Scientist: The target is a DUF4404 family protein from Amycolatopsis: MGDRFDLRGAHVSGSAVGSHSRVYHQSGPGLPVADLLAALAAARADIVAAAPEADRDEVRAEVGKIEEELQRDTPRGTVVANRWQTVTTVVGAISEPLVKITELITKLFG

The starting minibinder is: SEAEQDAELAELKAMLGDNPINQFAYNYIMNVKAKIARLESQPASGKDAKKIRREIKKLKRDLREDIDILRSMIEAAQ

The two are predicted to dock like this:
């Protein structure tokens, strides 16, 4: 906890202020929204395929809604968290893409 | 109402368990509360006062919704 919160200002680098021109709690030069969007795009087909066949349209839609939220001016971490929980619950299996995306969401928002 | 909200968040914190998604949602909510506190500590006058008040109002509405979402997430995990 200590290093993670303090390091948002110090460990994320001296340019955190530059990319953080407003009071946003997701700012940071090493972990922008683009990294999470790229990870979602790269894993999308695998995530959907891992879902039960009957649920694949729902999972695809939920991933899309996460991507839409991430593209807003001020993405809300709770909205992303809620939709991602739905995806992970439906898919049910632990996999590398799910773990990686959970970690990126946590780093971006929290 | 702030005291009631703090009591609600303490209740939800106790219910998070080891679920990492619920834990991060809680931490996000606490960061929103901290942002509201920082904005409220700024002078109430000046060019940006209306913009700051508008931002605070929006964040407080979002915070209420965020807390409701976290409760729903926790209940779904039970």
């Amino acid at each position: 906890m200590g290093d993670r919160f303090d390091l948002r200002g110090a460990h994320v680098s001296g340019s955190a202020v530059g990319s953080h021109s407003r009071v946003y709690h997701q700012s940071g030069p090493g972990l922008p929204v683009a990294d999470l969007l790229a990870a979602l795009a790269a894993a999308r087909a695998d995530i959907v395929a891992a879902a039960p066949e009957a649920d694949r349209d729902e999972v695809r839609a939920e991933v899309g809604k996460i991507e839409e939220e991430l593209q807003r001016d001020t993405p809300r971490g709770t909205v992303v968290a809620n939709r991602w929980q739905t995806v992970t619950t439906v898919v049910g299996a632990i996999s590398e893409p799910l773990v990686k995306i959970t970690e990126l969401i946590t780093k971006l928002f929290g | 109402s702030e005291a009631e909200q703090d009591a609600e968040l303490a209740e939800l914190k106790a219910m998070l368990g080891d679920n990492p998604i619920n834990q991060f949602a809680y931490n996000y909510i606490m960061n929103v509360k901290a942002k509201i506190a920082r904005l409220e500590s700024q002078p109430a006058s000046g060019k940006d006062a209306k913009k700051i008040r508008r931002e605070i109002k929006k964040l407080k509405r979002d915070l209420r919704e965020d807390i409701d979402i976290l409760r729903s997430m926790i209940e779904a995990a039970q």

Where do they meet?

Colleague: The binder's second and third helices lie against a mostly helical patch of the target, including Arg76 in a loop, Gly77, Thr78, Ala81, Asn82, Trp84 and Gln85, and further along Ile105, Thr106 and Phe109. All structures and outcomes here are predictions, untested by experiment. Each variant mutates the incumbent, the best binder so far, and is compared with it.

Scientist: Tell me whether Asp62Lys affects binding.

Colleague: It seems to: predicted binding weakens sharply, leaving no reliable pose. Asp62, on the third helix, lies against target Arg76 and shares a backbone hydrogen bond with it. Lysine probably brings a repelling positive charge.

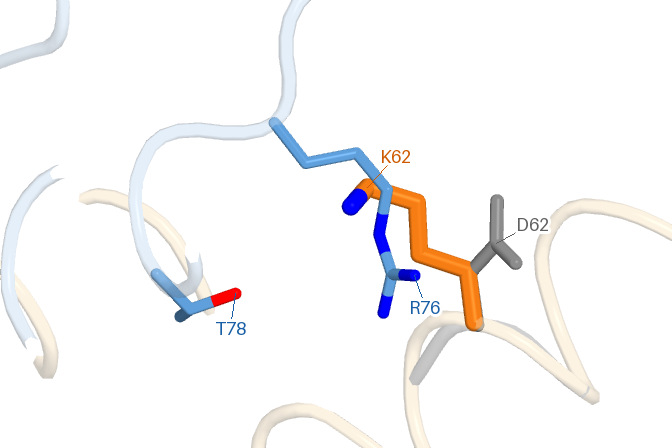
Asp62Lys overlaid on the earlier pose near target Arg76 and Thr78, with the old side chain gray, the new one orange and target residues blue. Here and below, any dashes link polar atoms that lie close in one sampled model; the text follows the consensus of the predictions, so the two can differ.

Scientist: Explain what Ala25Ser does.

Colleague: It severely impairs predicted binding. Ala25, on the second helix, only grazes target Thr78 and Ala81, and the variant has no dependable pose. Those light contacts explain little, though a hydroxyl may lack room or a partner there.

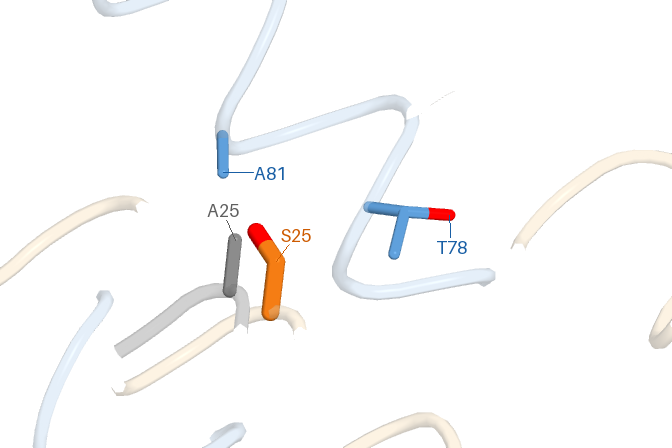
Ala25Ser beside target Thr78 and Ala81.

Scientist: Is the effect of Ile21Asn positive, negative or null?

Colleague: Strongly negative, by prediction. Ile21, early in the second helix, rests on target Ala81, Trp84 and Gln85. With asparagine no convincing complex forms, suggesting this surface needs a nonpolar partner.

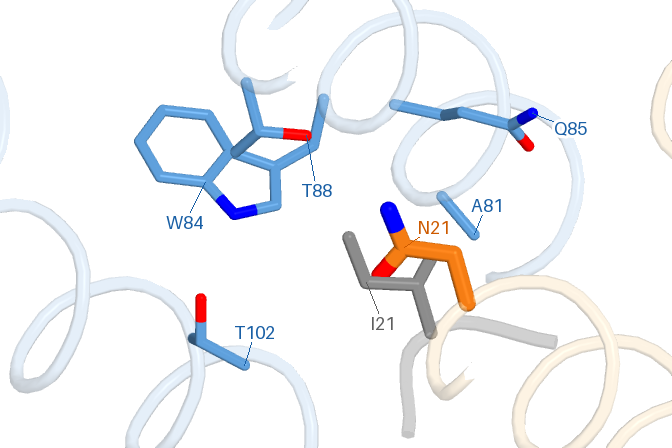
Ile21Asn near target Ala81, Trp84, Gln85, Thr88 and Thr102.

Scientist: I'm thinking about Ile69Ala. Worth it?

Colleague: Probably not; binding is predicted to fall steeply. Ile69 reaches from the third helix to target Thr78 and Asn82. Alanine gives no trustworthy pose, perhaps because a lone methyl leaves a gap.

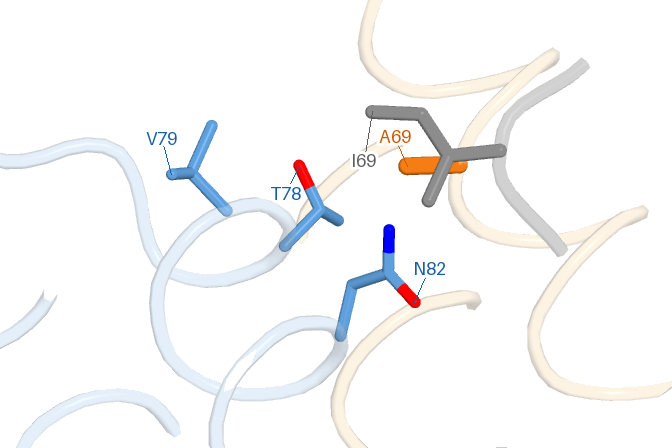
Ile69Ala near target Thr78, Val79 and Asn82.

Scientist: Is Glu4Ala/Asp62Glu worth synthesizing for tighter binding?

Colleague: Likely so: predicted binding improves, and it becomes the incumbent. Position 4, on the first helix, has no stable target contact either way. Glu62 keeps the negative charge, packing and backbone hydrogen bond at target Arg76, while binder Tyr28 loses its hydrogen bond to the backbone of target Gly77. The contacts don't explain the gain, and neither mutation can be credited alone.

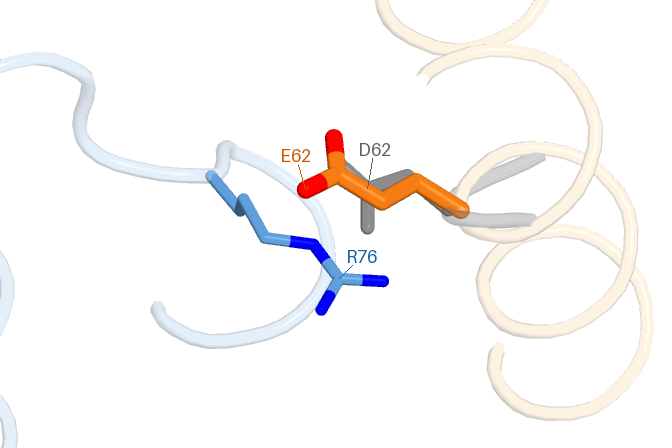
Asp62Glu beside target Arg76.

Scientist: How would you characterise the impact of Asp66Tyr/Met73His on the bound state?

Colleague: It is heavily destabilised in the model, with no credible pose. Both sit on the third helix. Asp66 forms a salt bridge with target Arg76 and hydrogen-bonds to target Thr78, while Met73 covers target Ala81, Asn82 and Gln85. Losing the charge or replacing flexible methionine with a polar ring could each hurt.

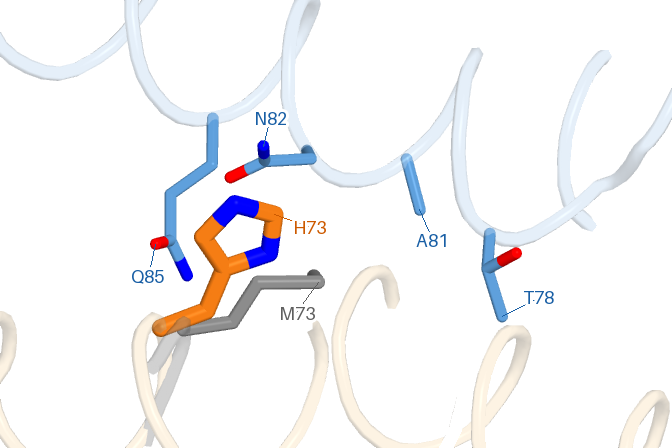
Met73His overlaid on the earlier pose near target Thr78, Ala81, Asn82 and Gln85.

Scientist: Does Tyr28Trp affect binding?

Colleague: It seems to: predicted binding improves, making this the incumbent. Tyr28, on the second helix, lies across target Arg76, Gly77, Thr78 and Phe109. Tryptophan keeps these and reaches target Pro75, while binder Phe24 gains contact with target Gly77. The broader ring probably covers more of the surface left open by that glycine.

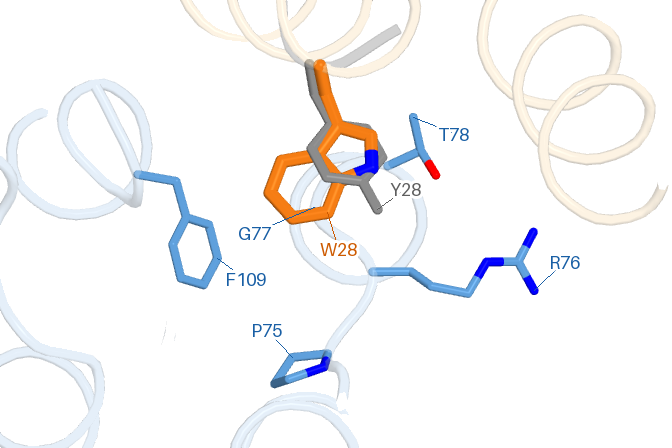
Tyr28Trp with target Pro75, Arg76, Gly77, Thr78 and Phe109.

Scientist: What does Asp66Asn do?

Colleague: It badly impairs predicted binding, and the pose becomes uncertain. Asparagine is about aspartate's size and could still hydrogen-bond to target Thr78, but it cannot form the salt bridge to target Arg76. That points to the charge.

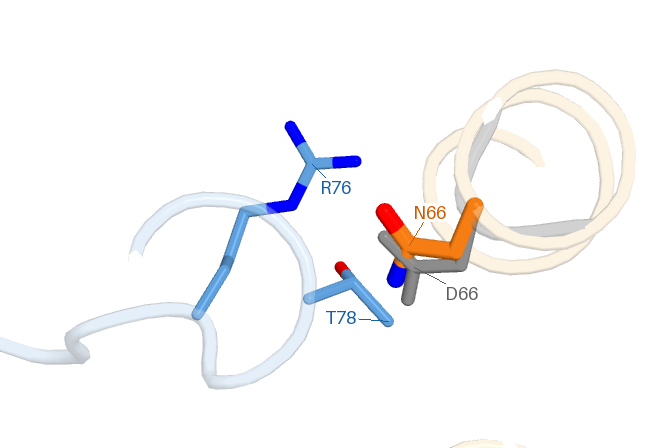
Asp66Asn overlaid on the earlier pose near target Arg76 and Thr78.

Scientist: Is Ile21Met/Lys58Tyr positive, negative or null?

Colleague: About null for predicted affinity, so the incumbent stays. Met21 still covers target Ala81, Trp84 and Gln85, trading Thr102 for Ile105, so another hydrophobic residue seems acceptable. Tyr58, on the third helix, loses lysine's faint contact with target Thr74. The pose shifts: binder Pro20 meets target Thr102, while binder Ile29 and Glu62 let go of target Thr78 and Arg76 respectively.

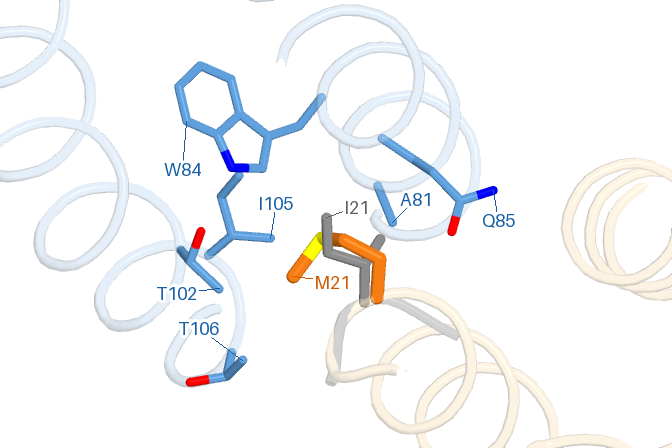
Ile21Met, with the old binder overlaid on the new pose, near target Ala81, Trp84, Gln85, Thr102, Ile105 and Thr106.

Scientist: And Pro20Ala, is that worthwhile?

Colleague: Not for binding; little change is expected. Pro20, at the start of the second helix, only brushes target Thr102 and Thr106. Alanine loses that, the pose moves, and binder Ile21 leaves target Gln85, apparently at little cost.

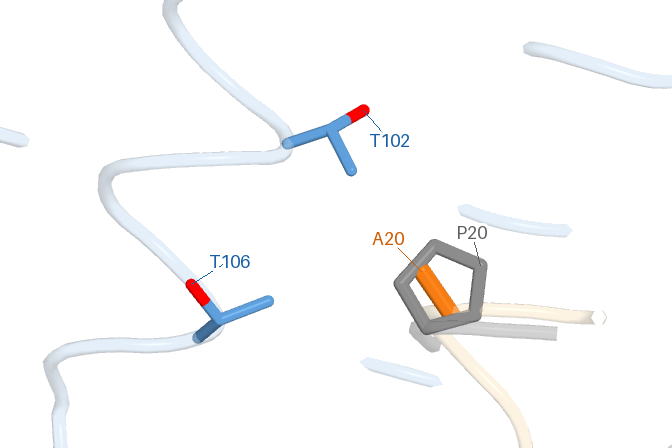
Pro20Ala near target Thr102 and Thr106.

Scientist: Would Asn19Gln/Ala25Lys be worth making?

Colleague: No, it is predicted to bind far worse, with no reliable pose. Asn19, in a loop, just skims target Gln85. Lysine puts a long, charged chain where alanine faces target Thr78 and Ala81. Given the serine result, I suspect position 25, though Gln19 may contribute.

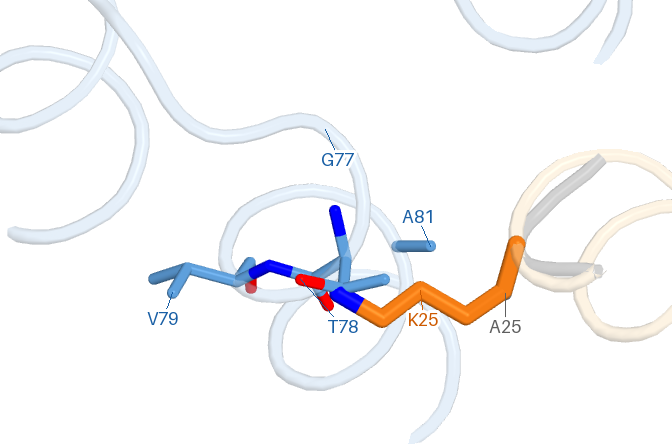
Ala25Lys overlaid on the earlier pose near target Gly77, Thr78, Val79 and Ala81.

Scientist: What does Lys58Arg/Glu65Leu do to the bound state?

Colleague: It is greatly destabilised, by prediction. Arg58 loses the light touch on target Thr74. On the same helix, Glu65 forms a salt bridge with target Arg76, which leucine hardly reaches, and binder Glu62 loses its backbone hydrogen bond to that arginine. The missing bridge is the likelier cause, though it isn't isolated.

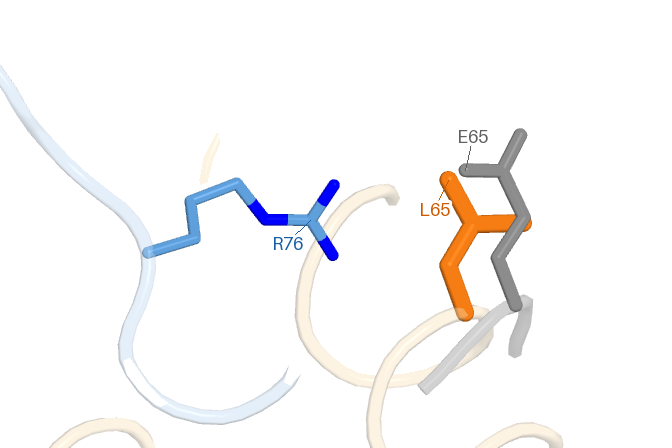
Glu65Leu beside target Arg76.

Scientist: Tell me whether Asn22Leu/Phe24Met affects binding.

Colleague: It seems to: predicted binding improves greatly, and this is the new incumbent. Both lie on the second helix. Leu22 gives up asparagine's hydrogen bond to target Gln85 and merely grazes it. Met24 keeps phenylalanine's contacts with target Ala81, Ile105 and Thr106, drops Gly77 and Leu108, and picks up Phe109. The pose shifts, and binder Met73 gains a backbone hydrogen bond with target Gln85. A flexible side chain may let the helices settle better, but the credit belongs to the pair.

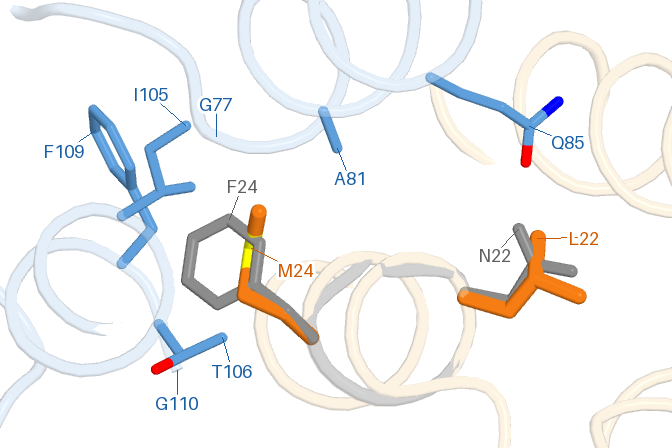
Asn22Leu/Phe24Met, with the old binder overlaid on the new pose, near target Gly77, Ala81, Gln85, Ile105, Thr106, Phe109 and Gly110.

Scientist: Explain what Asn27Ile/Asp66Leu does.

Colleague: It drastically impairs predicted binding, and no pose is convincing. Asn27, on the second helix, rests on target Gly110. Leu66 can supply neither the salt bridge to target Arg76 nor the hydrogen bond to target Thr78. That fits the other Asp66 replacements, and leaves the role of Ile27 unclear.

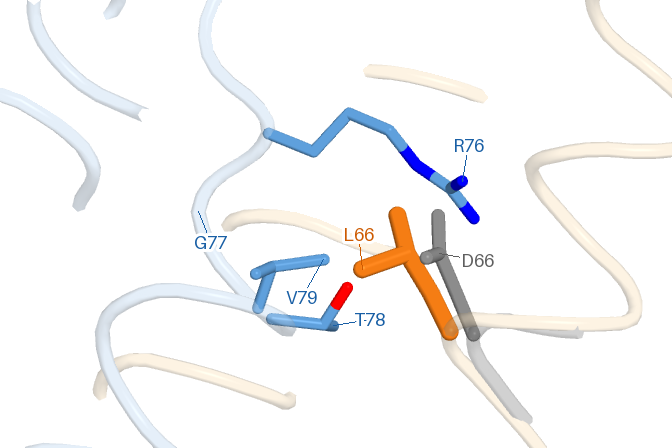
Asp66Leu overlaid on the earlier pose near target Arg76, Gly77, Thr78 and Val79.

Scientist: Positive, negative or null for Pro20Ser/Gln23Asn?

Colleague: Essentially null, as modelled. Serine brushes target Thr102 and Thr106 as proline does, and position 23, on the same helix, makes no lasting target contact either way. Both seem peripheral.

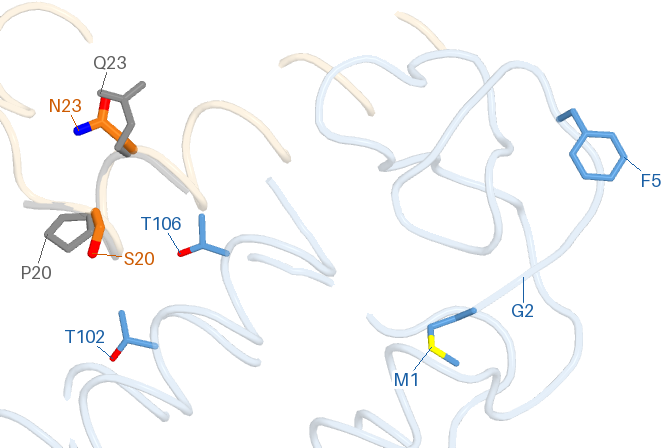
Pro20Ser/Gln23Asn near target Met1, Gly2, Phe5, Thr102 and Thr106.

Scientist: I'm considering Asn31Ser/Ile69Val. Worth it?

Colleague: Not for affinity; no real change is expected. Ser31, on the second helix, loses faint contacts with target Phe109 and Gly110. In a shifted pose, Val69 keeps target Asn82 but loses Thr78. Valine apparently retains enough bulk where alanine does not.

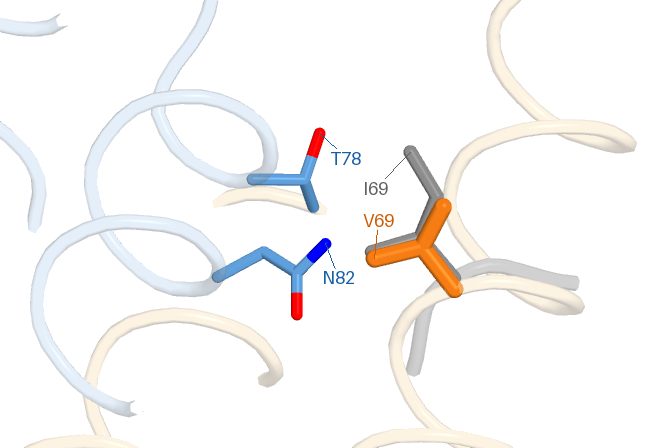
Ile69Val beside target Thr78 and Asn82.

Scientist: Is Gln42Ala worth synthesizing?

Colleague: Probably not; predicted binding looks unchanged. The pose moves, but neither residue at this loop position holds a contact with the target.

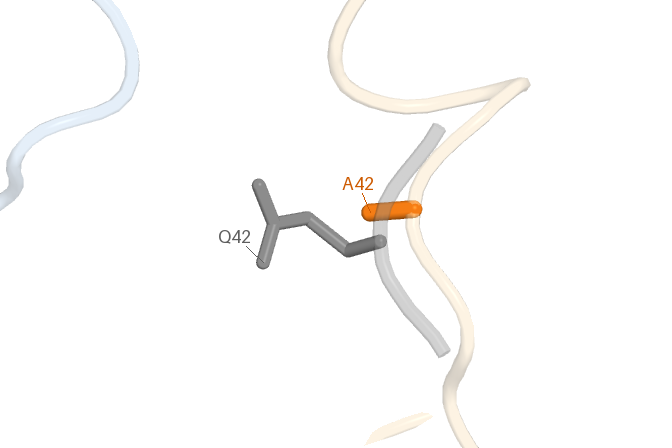
Gln42Ala, with no target residue close enough to be drawn.

Scientist: How would you characterise the impact of Pro20Met/Glu65Tyr?

Colleague: The modelled bound state is destabilised. The pose shifts, Met20 makes firmer contact with target Thr102, and Tyr65 lies against target Arg76 without a salt bridge. The added packing probably cannot repay the lost charge, although the mutations aren't separated.

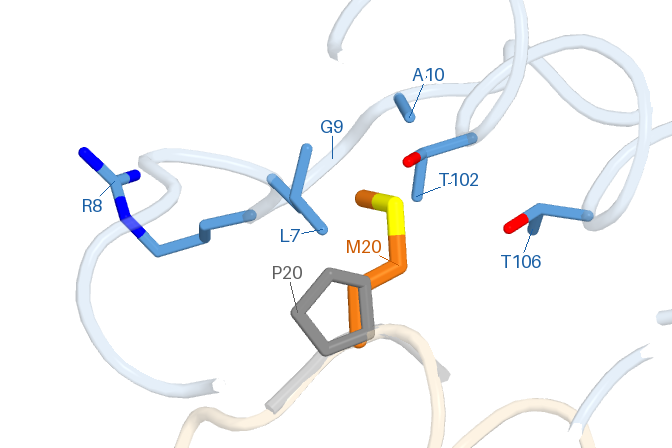
Pro20Met, with the old binder overlaid on the new pose, near target Leu7, Arg8, Gly9, Ala10, Thr102 and Thr106.

Scientist: Does Asn31Phe/Arg38Glu affect binding?

Colleague: It doesn't appear to, in the prediction. Phe31 swaps light contacts with target Phe109 and Gly110 for packing on target His20, Ser21 and Tyr24, and binder Asn27 gains a hydrogen bond to the backbone of target Gly110. Position 38, further along the second helix, stays clear of the target. Extra contacts at the rim need not improve a design.

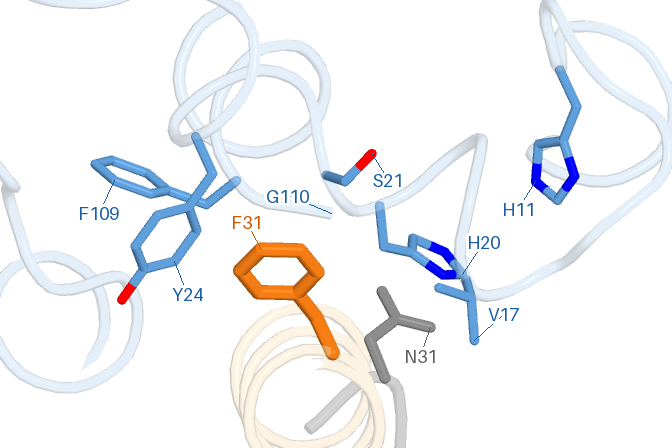
Asn31Phe near target His11, Val17, His20, Ser21, Tyr24, Phe109 and Gly110.

Scientist: Which design comes out best?

Colleague: The incumbent carrying Glu4Ala/Asn22Leu/Phe24Met/Tyr28Trp/Asp62Glu, predicted to bind far better than the start, with a confidently modelled interface: SEAAQDAELAELKAMLGDNPILQMAYNWIMNVKAKIARLESQPASGKDAKKIRREIKKLKRELREDIDILRSMIEAAQ

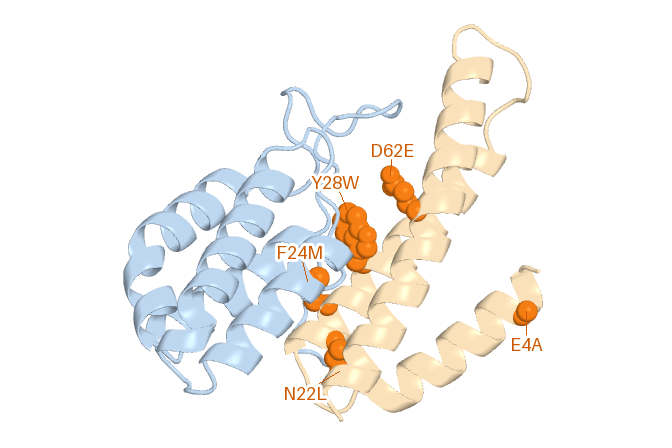
The final complex, with the target pale blue, the binder pale orange and side chains that differ from the start as orange spheres.

Scientist: So what does this target want from a binder?

Colleague: The predictions favor acidic residues around target Arg76: Glu62, with Glu65 and Asp66 forming salt bridges and Asp66 also hydrogen-bonding to target Thr78. Beside them they favor a broad aromatic, Trp28, over target Gly77 and Phe109, and hydrophobic packing from Ile21, Met24, Ile29, Ile69 and Met73, with Leu22 accompanying Met24. Methionine at 21 and valine at 69 look tolerable, and binder positions 20, 23, 31, 38 and 42 seem to offer little gain. The predictions argue against a positive charge at 62, neutral residues at 65 or 66, a small polar residue at 21, trimming 69 to alanine, and putting anything larger or more polar in place of Ala25.